The starting design is a nanobody (VHH) that sits with all three CDR loops against the helices and loops of its target, a helix-turn-helix domain protein from Eubacteriales.

Target sequence: MKNVNNATNNIENNEAINNATELKIPRMVPIQTVADECGFSYKTLWKMCKENQIVYIKAGNKYLINFDKFIEFLNTGVQE

Starting design: QVQLVESGGGVVQPGRSLRLSCAASGFTYVVLSMGWYRQAPGKQRELVARIFLFTGEINYADSVKGRFTISRDNSKNTMYLQMNSLKPEDTAVYYCAAKEYSLQSKPYDYWGQGTQVTVSS

Modelled complex:
Amino acid sequence: MKNVNNATNNIENNEAINNATELKIPRMVPIQTVADECGFSYKTLWKMCKENQIVYIKAGNKYLINFDKFIEFLNTGVQE
Amino acid sequence: QVQLVESGGGVVQPGRSLRLSCAASGFTYVVLSMGWYRQAPGKQRELVARIFLFTGEINYADSVKGRFTISRDNSKNTMYLQMNSLKPEDTAVYYCAAKEYSLQSKPYDYWGQGTQVTVSS
């Protein structure tokens, strides 16, 4: 989370305090939302889920992708 | 703050070409897509061309396929729309748009102020 160069200590301290005391709810989105926003085909994303290449859950019959982790995956490549 | 500044609009005769430019600045994280939209008087704004920055996929409206080309110059943070074989129905205000992913909120749509393109005989 340190893409901002040398953010002020006050900002970093506030983020650390909030992270220590609060559960963060991930942005879980349907496959089609990722397709629409990022320009991947549904089939490609579905295959990535089926092959466990990206972070997702099944909620009933629906696949929900962790959008934040997906963007992180694209920014950093194949690791994670 | 994000700024999108269009240029290159004008008045031209049918069959001629124009190139629109969009200078972009101020993004703080990841840009998911950039594109051109247009709005003619009395009509809804419509997508003309969009490029997704992670995949390079490009979408064109059917009415402009084969005549318009979207492109980017990454070194200048500039997007272009080359408009060839212009027709009177291409007359509209053209807007540059971008969608930025944010860690704190839903992805944001940003819009330029628009540039007028008028195609008349």

Residues are numbered sequentially along each chain, without an antibody numbering scheme. In CDR1, binder V30 rests on target I71 and N75. In CDR2, F52 covers target E37, C38 and G39, while binder F54 and T55 meet target L74 and F40, respectively. In CDR3, K99 forms a salt bridge with target E37, and Y101 lies against target R27, F67, D68 and I71. The backbone of binder S102, L103 and S105 hydrogen-bonds to target R27.

Every structure here, and the effect of every edit, is computed rather than measured.

## Step 1: Positions 52 and 101

What happens when the binder trades two aromatic rings for smaller side chains, through F52→N and Y101→V?

Prediction: Modelled affinity decreases. F52 covered target E37 to G39, and Y101 hydrogen-bonded to target R27 and D68. The variant cannot be placed reliably on the target, and this step cannot divide the loss between the edits.

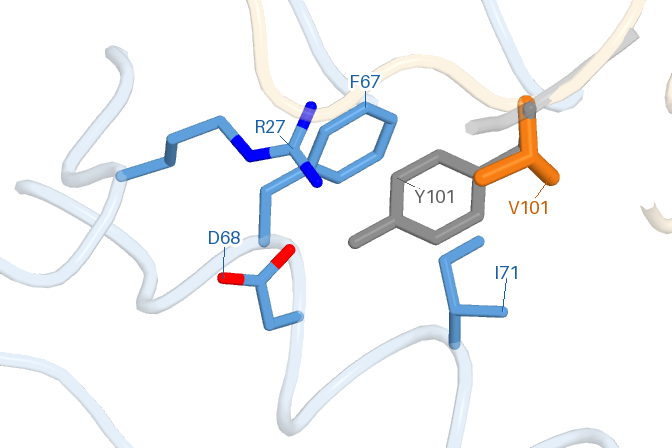
Y101→V is overlaid on the earlier pose, with the old side chain gray, the new one orange and target R27, F67, D68 and I71 blue. Each close-up shows one of several predicted models, with close polar atoms joined by dashes; the text follows the consensus of the predictions, so the two can differ.

## Step 2: Asparagine at 52

What does F52→N do by itself?

Prediction: The variant is expected to be a weaker binder than the start. Its placement is uncertain, but a small polar amide probably cannot replace the broad face that phenylalanine lays over target E37, C38 and G39.

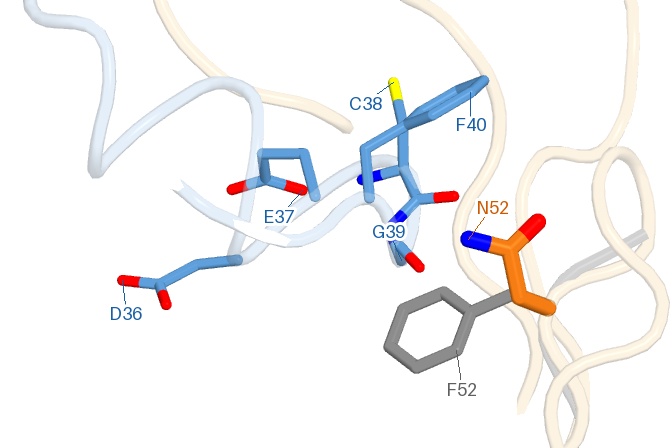
F52→N is overlaid on the earlier pose beside target D36 to F40.

## Step 3: Histidine at 32

How does the binder respond to L32→H in CDR1?

Prediction: Computed affinity is lower, so the start remains the best design so far. Leucine only grazed target E37, C38 and I71, and histidine yields no dependable pose. Such light contacts explain little, though the spot may be unsuited to a polar ring.

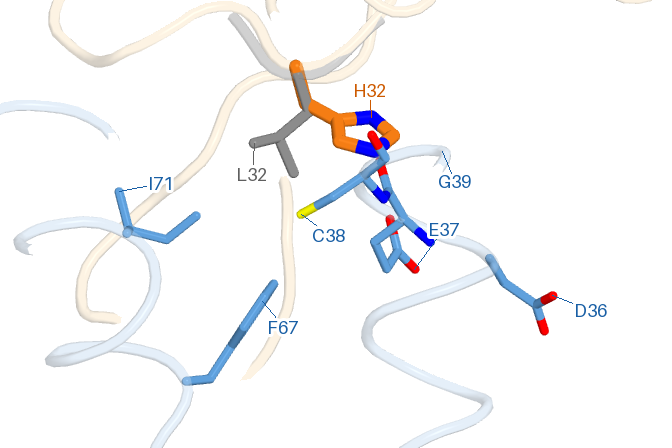
L32→H is overlaid on the earlier pose near target E37, C38, F67 and I71.

## Step 4: Proline at 103

What follows from L103→P in the binder's CDR3?

Prediction: There is a large predicted gain in affinity, and the edit is carried forward. The backbone hydrogen bond from L103 to target R27 disappears, and proline merely brushes target D68.

More changes around it. Binder Q104 now rests on target I25 and hydrogen-bonds through its backbone to target D68, while binder K106 meets target R27. Binder Y101 lets go of target R27, and binder K99 stops packing against target E37. Proline restricts the backbone, so the benefit plausibly comes from reshaping the loop.

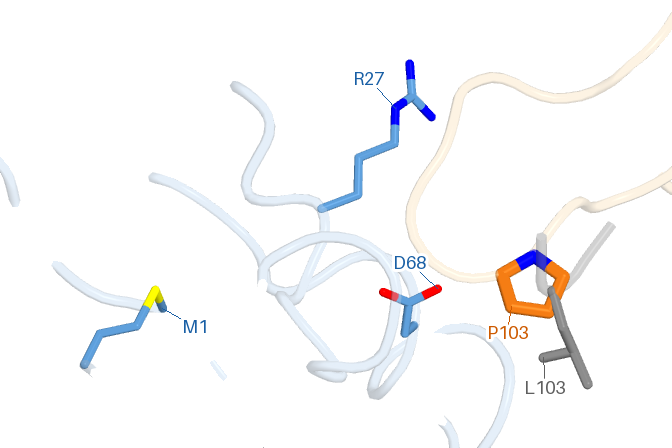
L103→P is shown with target M1, R27 and D68.

## Step 5: Valine at 101

With P103 in place, how does the binder fare with Y101→V?

Prediction: Modelled affinity decreases sharply. Tyrosine lay against target F67, D68 and I71 and hydrogen-bonded to D68. No trustworthy pose emerges for valine, which probably lacks the reach for this patch and has no hydroxyl to offer.

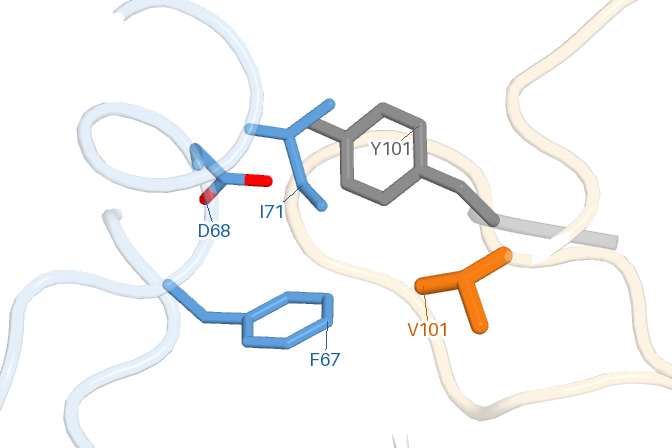
Y101→V is overlaid on the earlier pose against target F67, D68 and I71.

## Step 6: Leucine at 52

What if the binder keeps a hydrophobic side chain at 52, through F52→L?

Prediction: A much weaker binder is expected. The new contacts are unknown because the pose is unreliable. Since both leucine and asparagine fall short, target E37 to G39 seems to prefer a flat aromatic face.

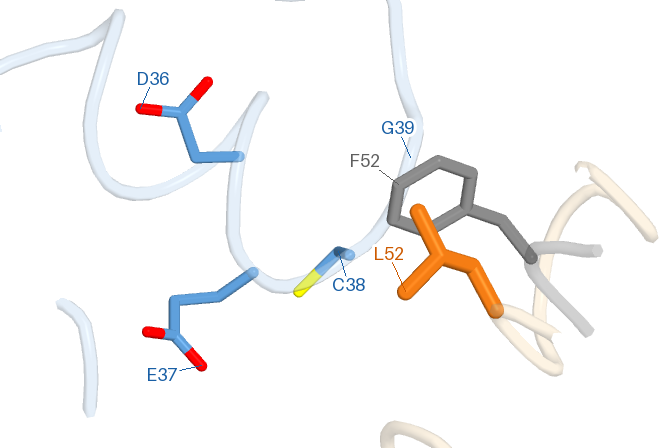
F52→L is shown beside target D36, E37, C38 and G39.

## Step 7: Arginine at 102

What does a positive charge in CDR3, from S102→R, do?

Prediction: Computed affinity increases, and R102 joins the best design so far. Serine and arginine both only skim target D68, so the contacts do not explain the gain. Longer-range attraction to that acidic residue is one possibility.

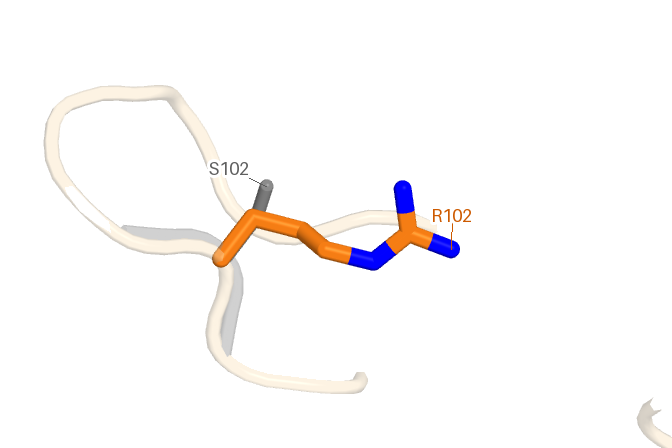
S102→R is shown with no target residue close enough to be drawn.

## Step 8: Positions 54 and 107

How do the binder edits F54→T and P107→I fare together?

Prediction: The predicted loss of affinity is large. F54 leaned on target L74 and P107 on target E37, and the variant has no clear placement. Losing the ring's hydrophobic contact or proline's rigidity could each be responsible.

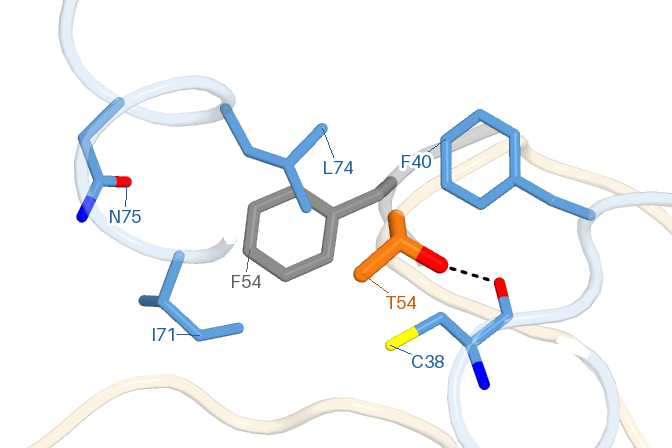
F54→T is shown with target C38, F40, I71, L74 and N75.

## Step 9: Positions 101 and 106

What comes of pairing Y101→A with the charge reversal K106→E in CDR3?

Prediction: Modelled affinity is far lower. The pose is uncertain, but alanine can hardly span target F67, D68 and I71 as tyrosine did. K106 made only glancing contact with target R27, and glutamate's own effect cannot be separated out.

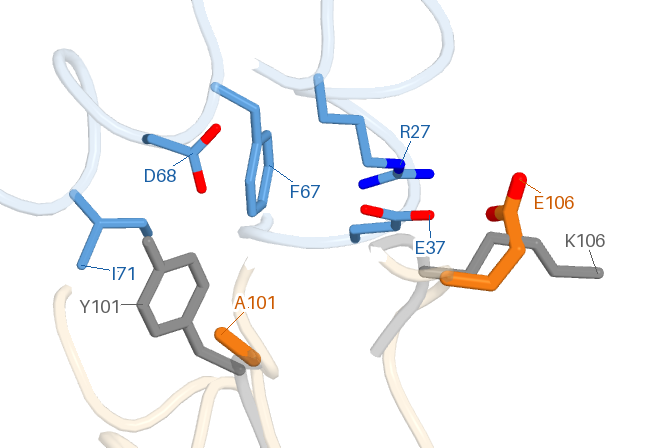
Y101→A and K106→E are overlaid on the earlier pose near target R27, E37, F67, D68 and I71.

## Step 10: Valine at 101 beside R102

Now that the binder carries R102, what does Y101→V do?

Prediction: Computed affinity again decreases steeply, with no reliable pose. The neighbouring arginine apparently cannot make up for tyrosine's packing and its hydrogen bond to target D68.

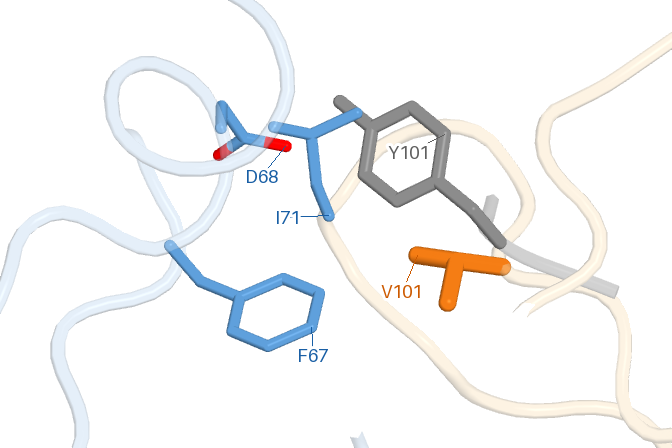
Y101→V is laid onto the earlier pose beside target F67, D68 and I71.

## Step 11: Positions 101 and 104

What if the tyrosine moves along CDR3, through Y101→V and Q104→Y?

Prediction: This is expected to be a far weaker binder, and neither edit is kept. V101 retains target I71 but loses F67 and D68. Y104 keeps glutamine's contact with target I25 and the backbone bond to D68, and adds packing against target K24, P26 and D68.

Elsewhere, binder V30 settles onto target I71, while binder L32 and P107 stop packing against target F67 and E37, respectively. Given step 10, valine is the likely cause of the loss, and it could mask any benefit at 104.

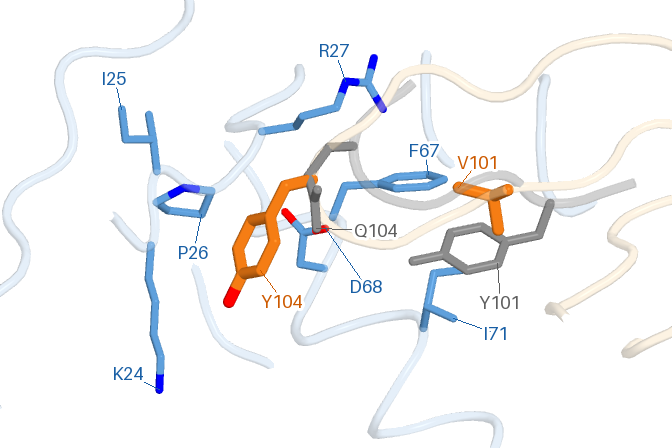
Q104→Y and Y101→V are shown with target K24 to R27, F67, D68 and I71.

## Step 12: Positions 30 and 104

What is the effect of V30→N together with Q104→F in the binder?

Prediction: Modelled affinity is higher, and both edits are carried forward. Where valine only grazed target I71 and N75, asparagine hydrogen-bonds to N75. F104 spreads over target K24, I25, P26 and D68, whereas glutamine packed only against I25, and the backbone bond to D68 survives. Either the new polar bond or the broader packing could account for the gain, or both.

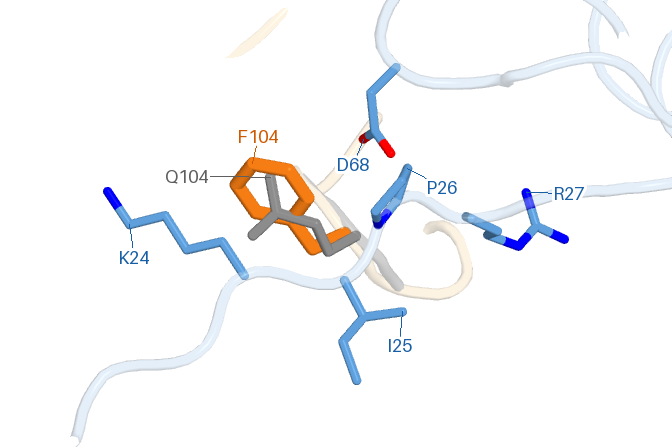
Q104→F is shown against target K24, I25, P26, R27 and D68.

## Step 13: Positions 30 and 52

How does the binder take N30→M combined with F52→N?

Prediction: The pair brings a large predicted loss of affinity. The edits remove the amide that bonded to target N75 and the ring that covered target E37 to G39, and the resulting pose is uncertain. F52→N was unfavorable alone in step 2, but methionine's share is unknown.

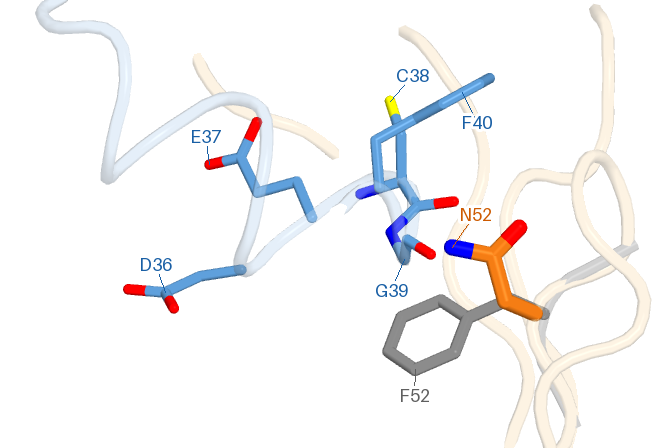
F52→N is laid onto the earlier pose next to target D36 to F40.

## Step 14: Valine at 101 with N30 and F104

In a binder that has N30 and F104, what does Y101→V do?

Prediction: Computed affinity is much lower. Valine reaches target I71 but gives up F67 and D68, and binder L32 also loses its packing against target F67. Tyrosine may therefore help seat neighbouring residues as well as making its own contacts.

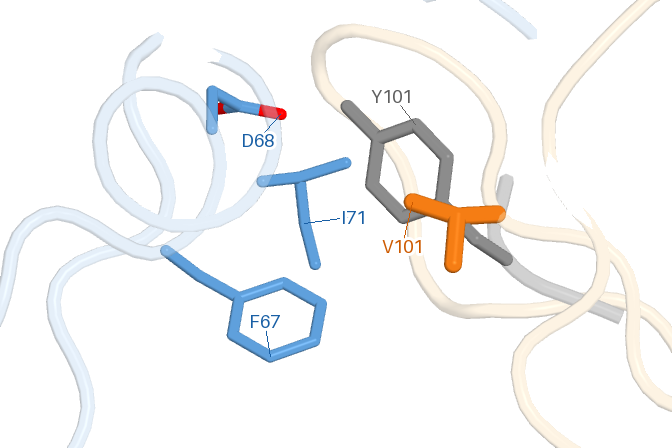
Y101→V is shown with target F67, D68 and I71.

## Step 15: Positions 30 and 57

What happens when N30→V restores the binder's valine and E57→D shortens an acidic side chain in CDR2?

Prediction: A weaker binder is expected. The hydrogen bond to target N75 gives way to faint contact with target I71 and N75. Binder residue 57 only skims target G39 in either form, and binder F54 picks up target F40. The lost bond is the likeliest explanation, although the edits are not tested separately.

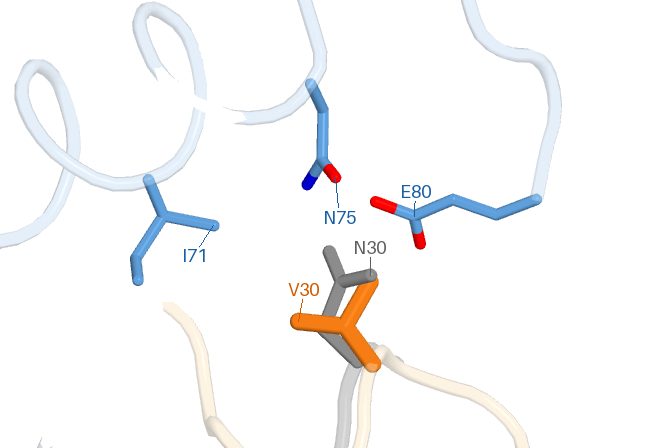
N30→V is shown near target I71, N75 and E80.

## Step 16: Positions 54 and 101

What if two binder rings are exchanged for different rings, through F54→W and Y101→H?

Prediction: Modelled affinity decreases. Tryptophan keeps target L74 and extends to F40 and N75. Histidine holds target F67 and I71 but loses both packing and hydrogen bonding with D68. That loss may outweigh the added contacts, or tryptophan's bulk may carry its own cost.

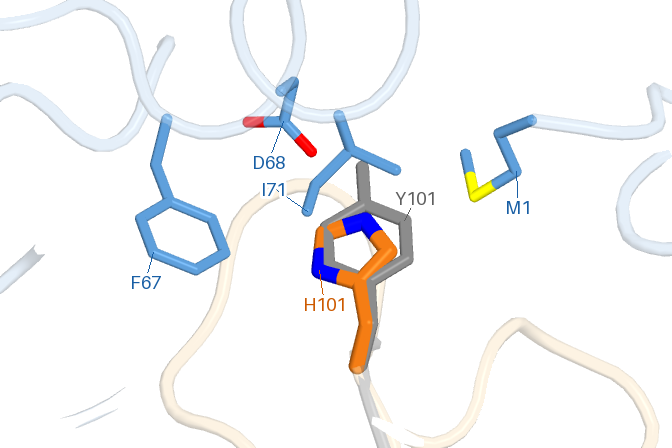
Y101→H is shown with target M1, F67, D68 and I71, the old binder laid onto the new pose.

## Step 17: Tyrosine at 54

What does adding a hydroxyl to the binder, through F54→Y, do?

Prediction: Computed affinity is lower, and F54 stays. Tyrosine keeps the contact with target L74 and adds a hydrogen bond to target N75, so the contacts do not explain the loss. Perhaps taking the hydroxyl out of water costs more than the bond returns.

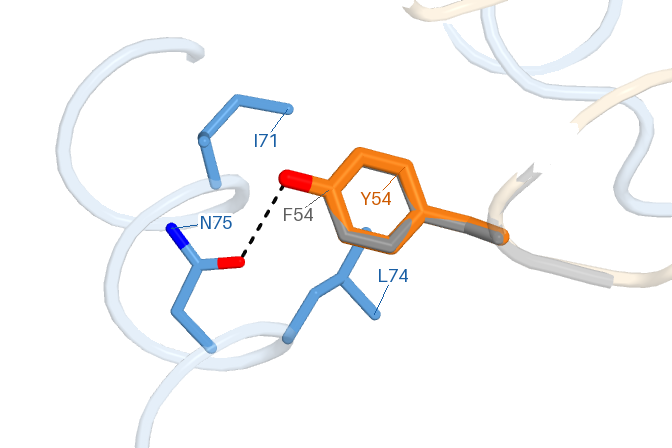
F54→Y is shown with target I71, L74 and N75, the old binder laid onto the new pose.

## The best design overall

The design from step 12 ranks highest in this series. It carries V30→N, S102→R, L103→P and Q104→F, has a confidently modelled interface, and is expected to be a far stronger binder than the start.

Final design: QVQLVESGGGVVQPGRSLRLSCAASGFTYNVLSMGWYRQAPGKQRELVARIFLFTGEINYADSVKGRFTISRDNSKNTMYLQMNSLKPEDTAVYYCAAKEYRPFSKPYDYWGQGTQVTVSS

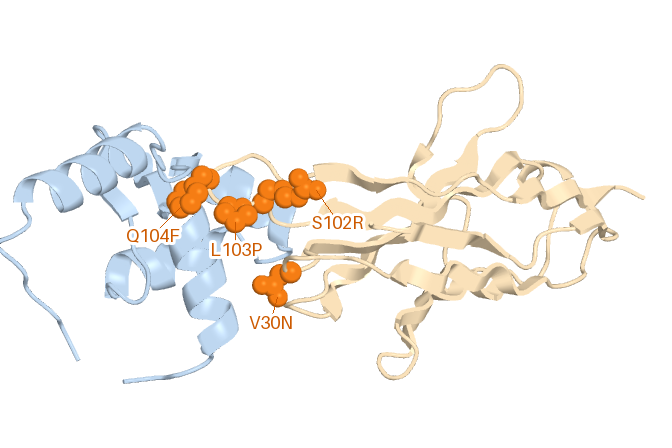
The final complex shows the target in pale blue, the binder in pale orange and the side chains that differ from the start as orange spheres.

## What this target wants from a binder

The predictions favor aromatic anchors: tyrosine at binder position 101, lying on target F67 and I71 and hydrogen-bonding to D68, and phenylalanine at binder position 52, over target E37 to G39. At binder position 54, phenylalanine is preferred to tyrosine beside target L74. Binder L32, T55 and P107 complete the packing, against target F67, F40 and E37, respectively.

In CDR3, the predictions favor proline at 103, probably for loop shape, and arginine at 102, for less clear reasons. They also favor, as a pair, phenylalanine at binder position 104 across target K24 to P26 and asparagine at binder position 30 bonding to target N75.

They argue against shrinking binder positions 52 and 101, against histidine at 32, and against assuming that an extra contact or hydrogen bond must raise predicted affinity.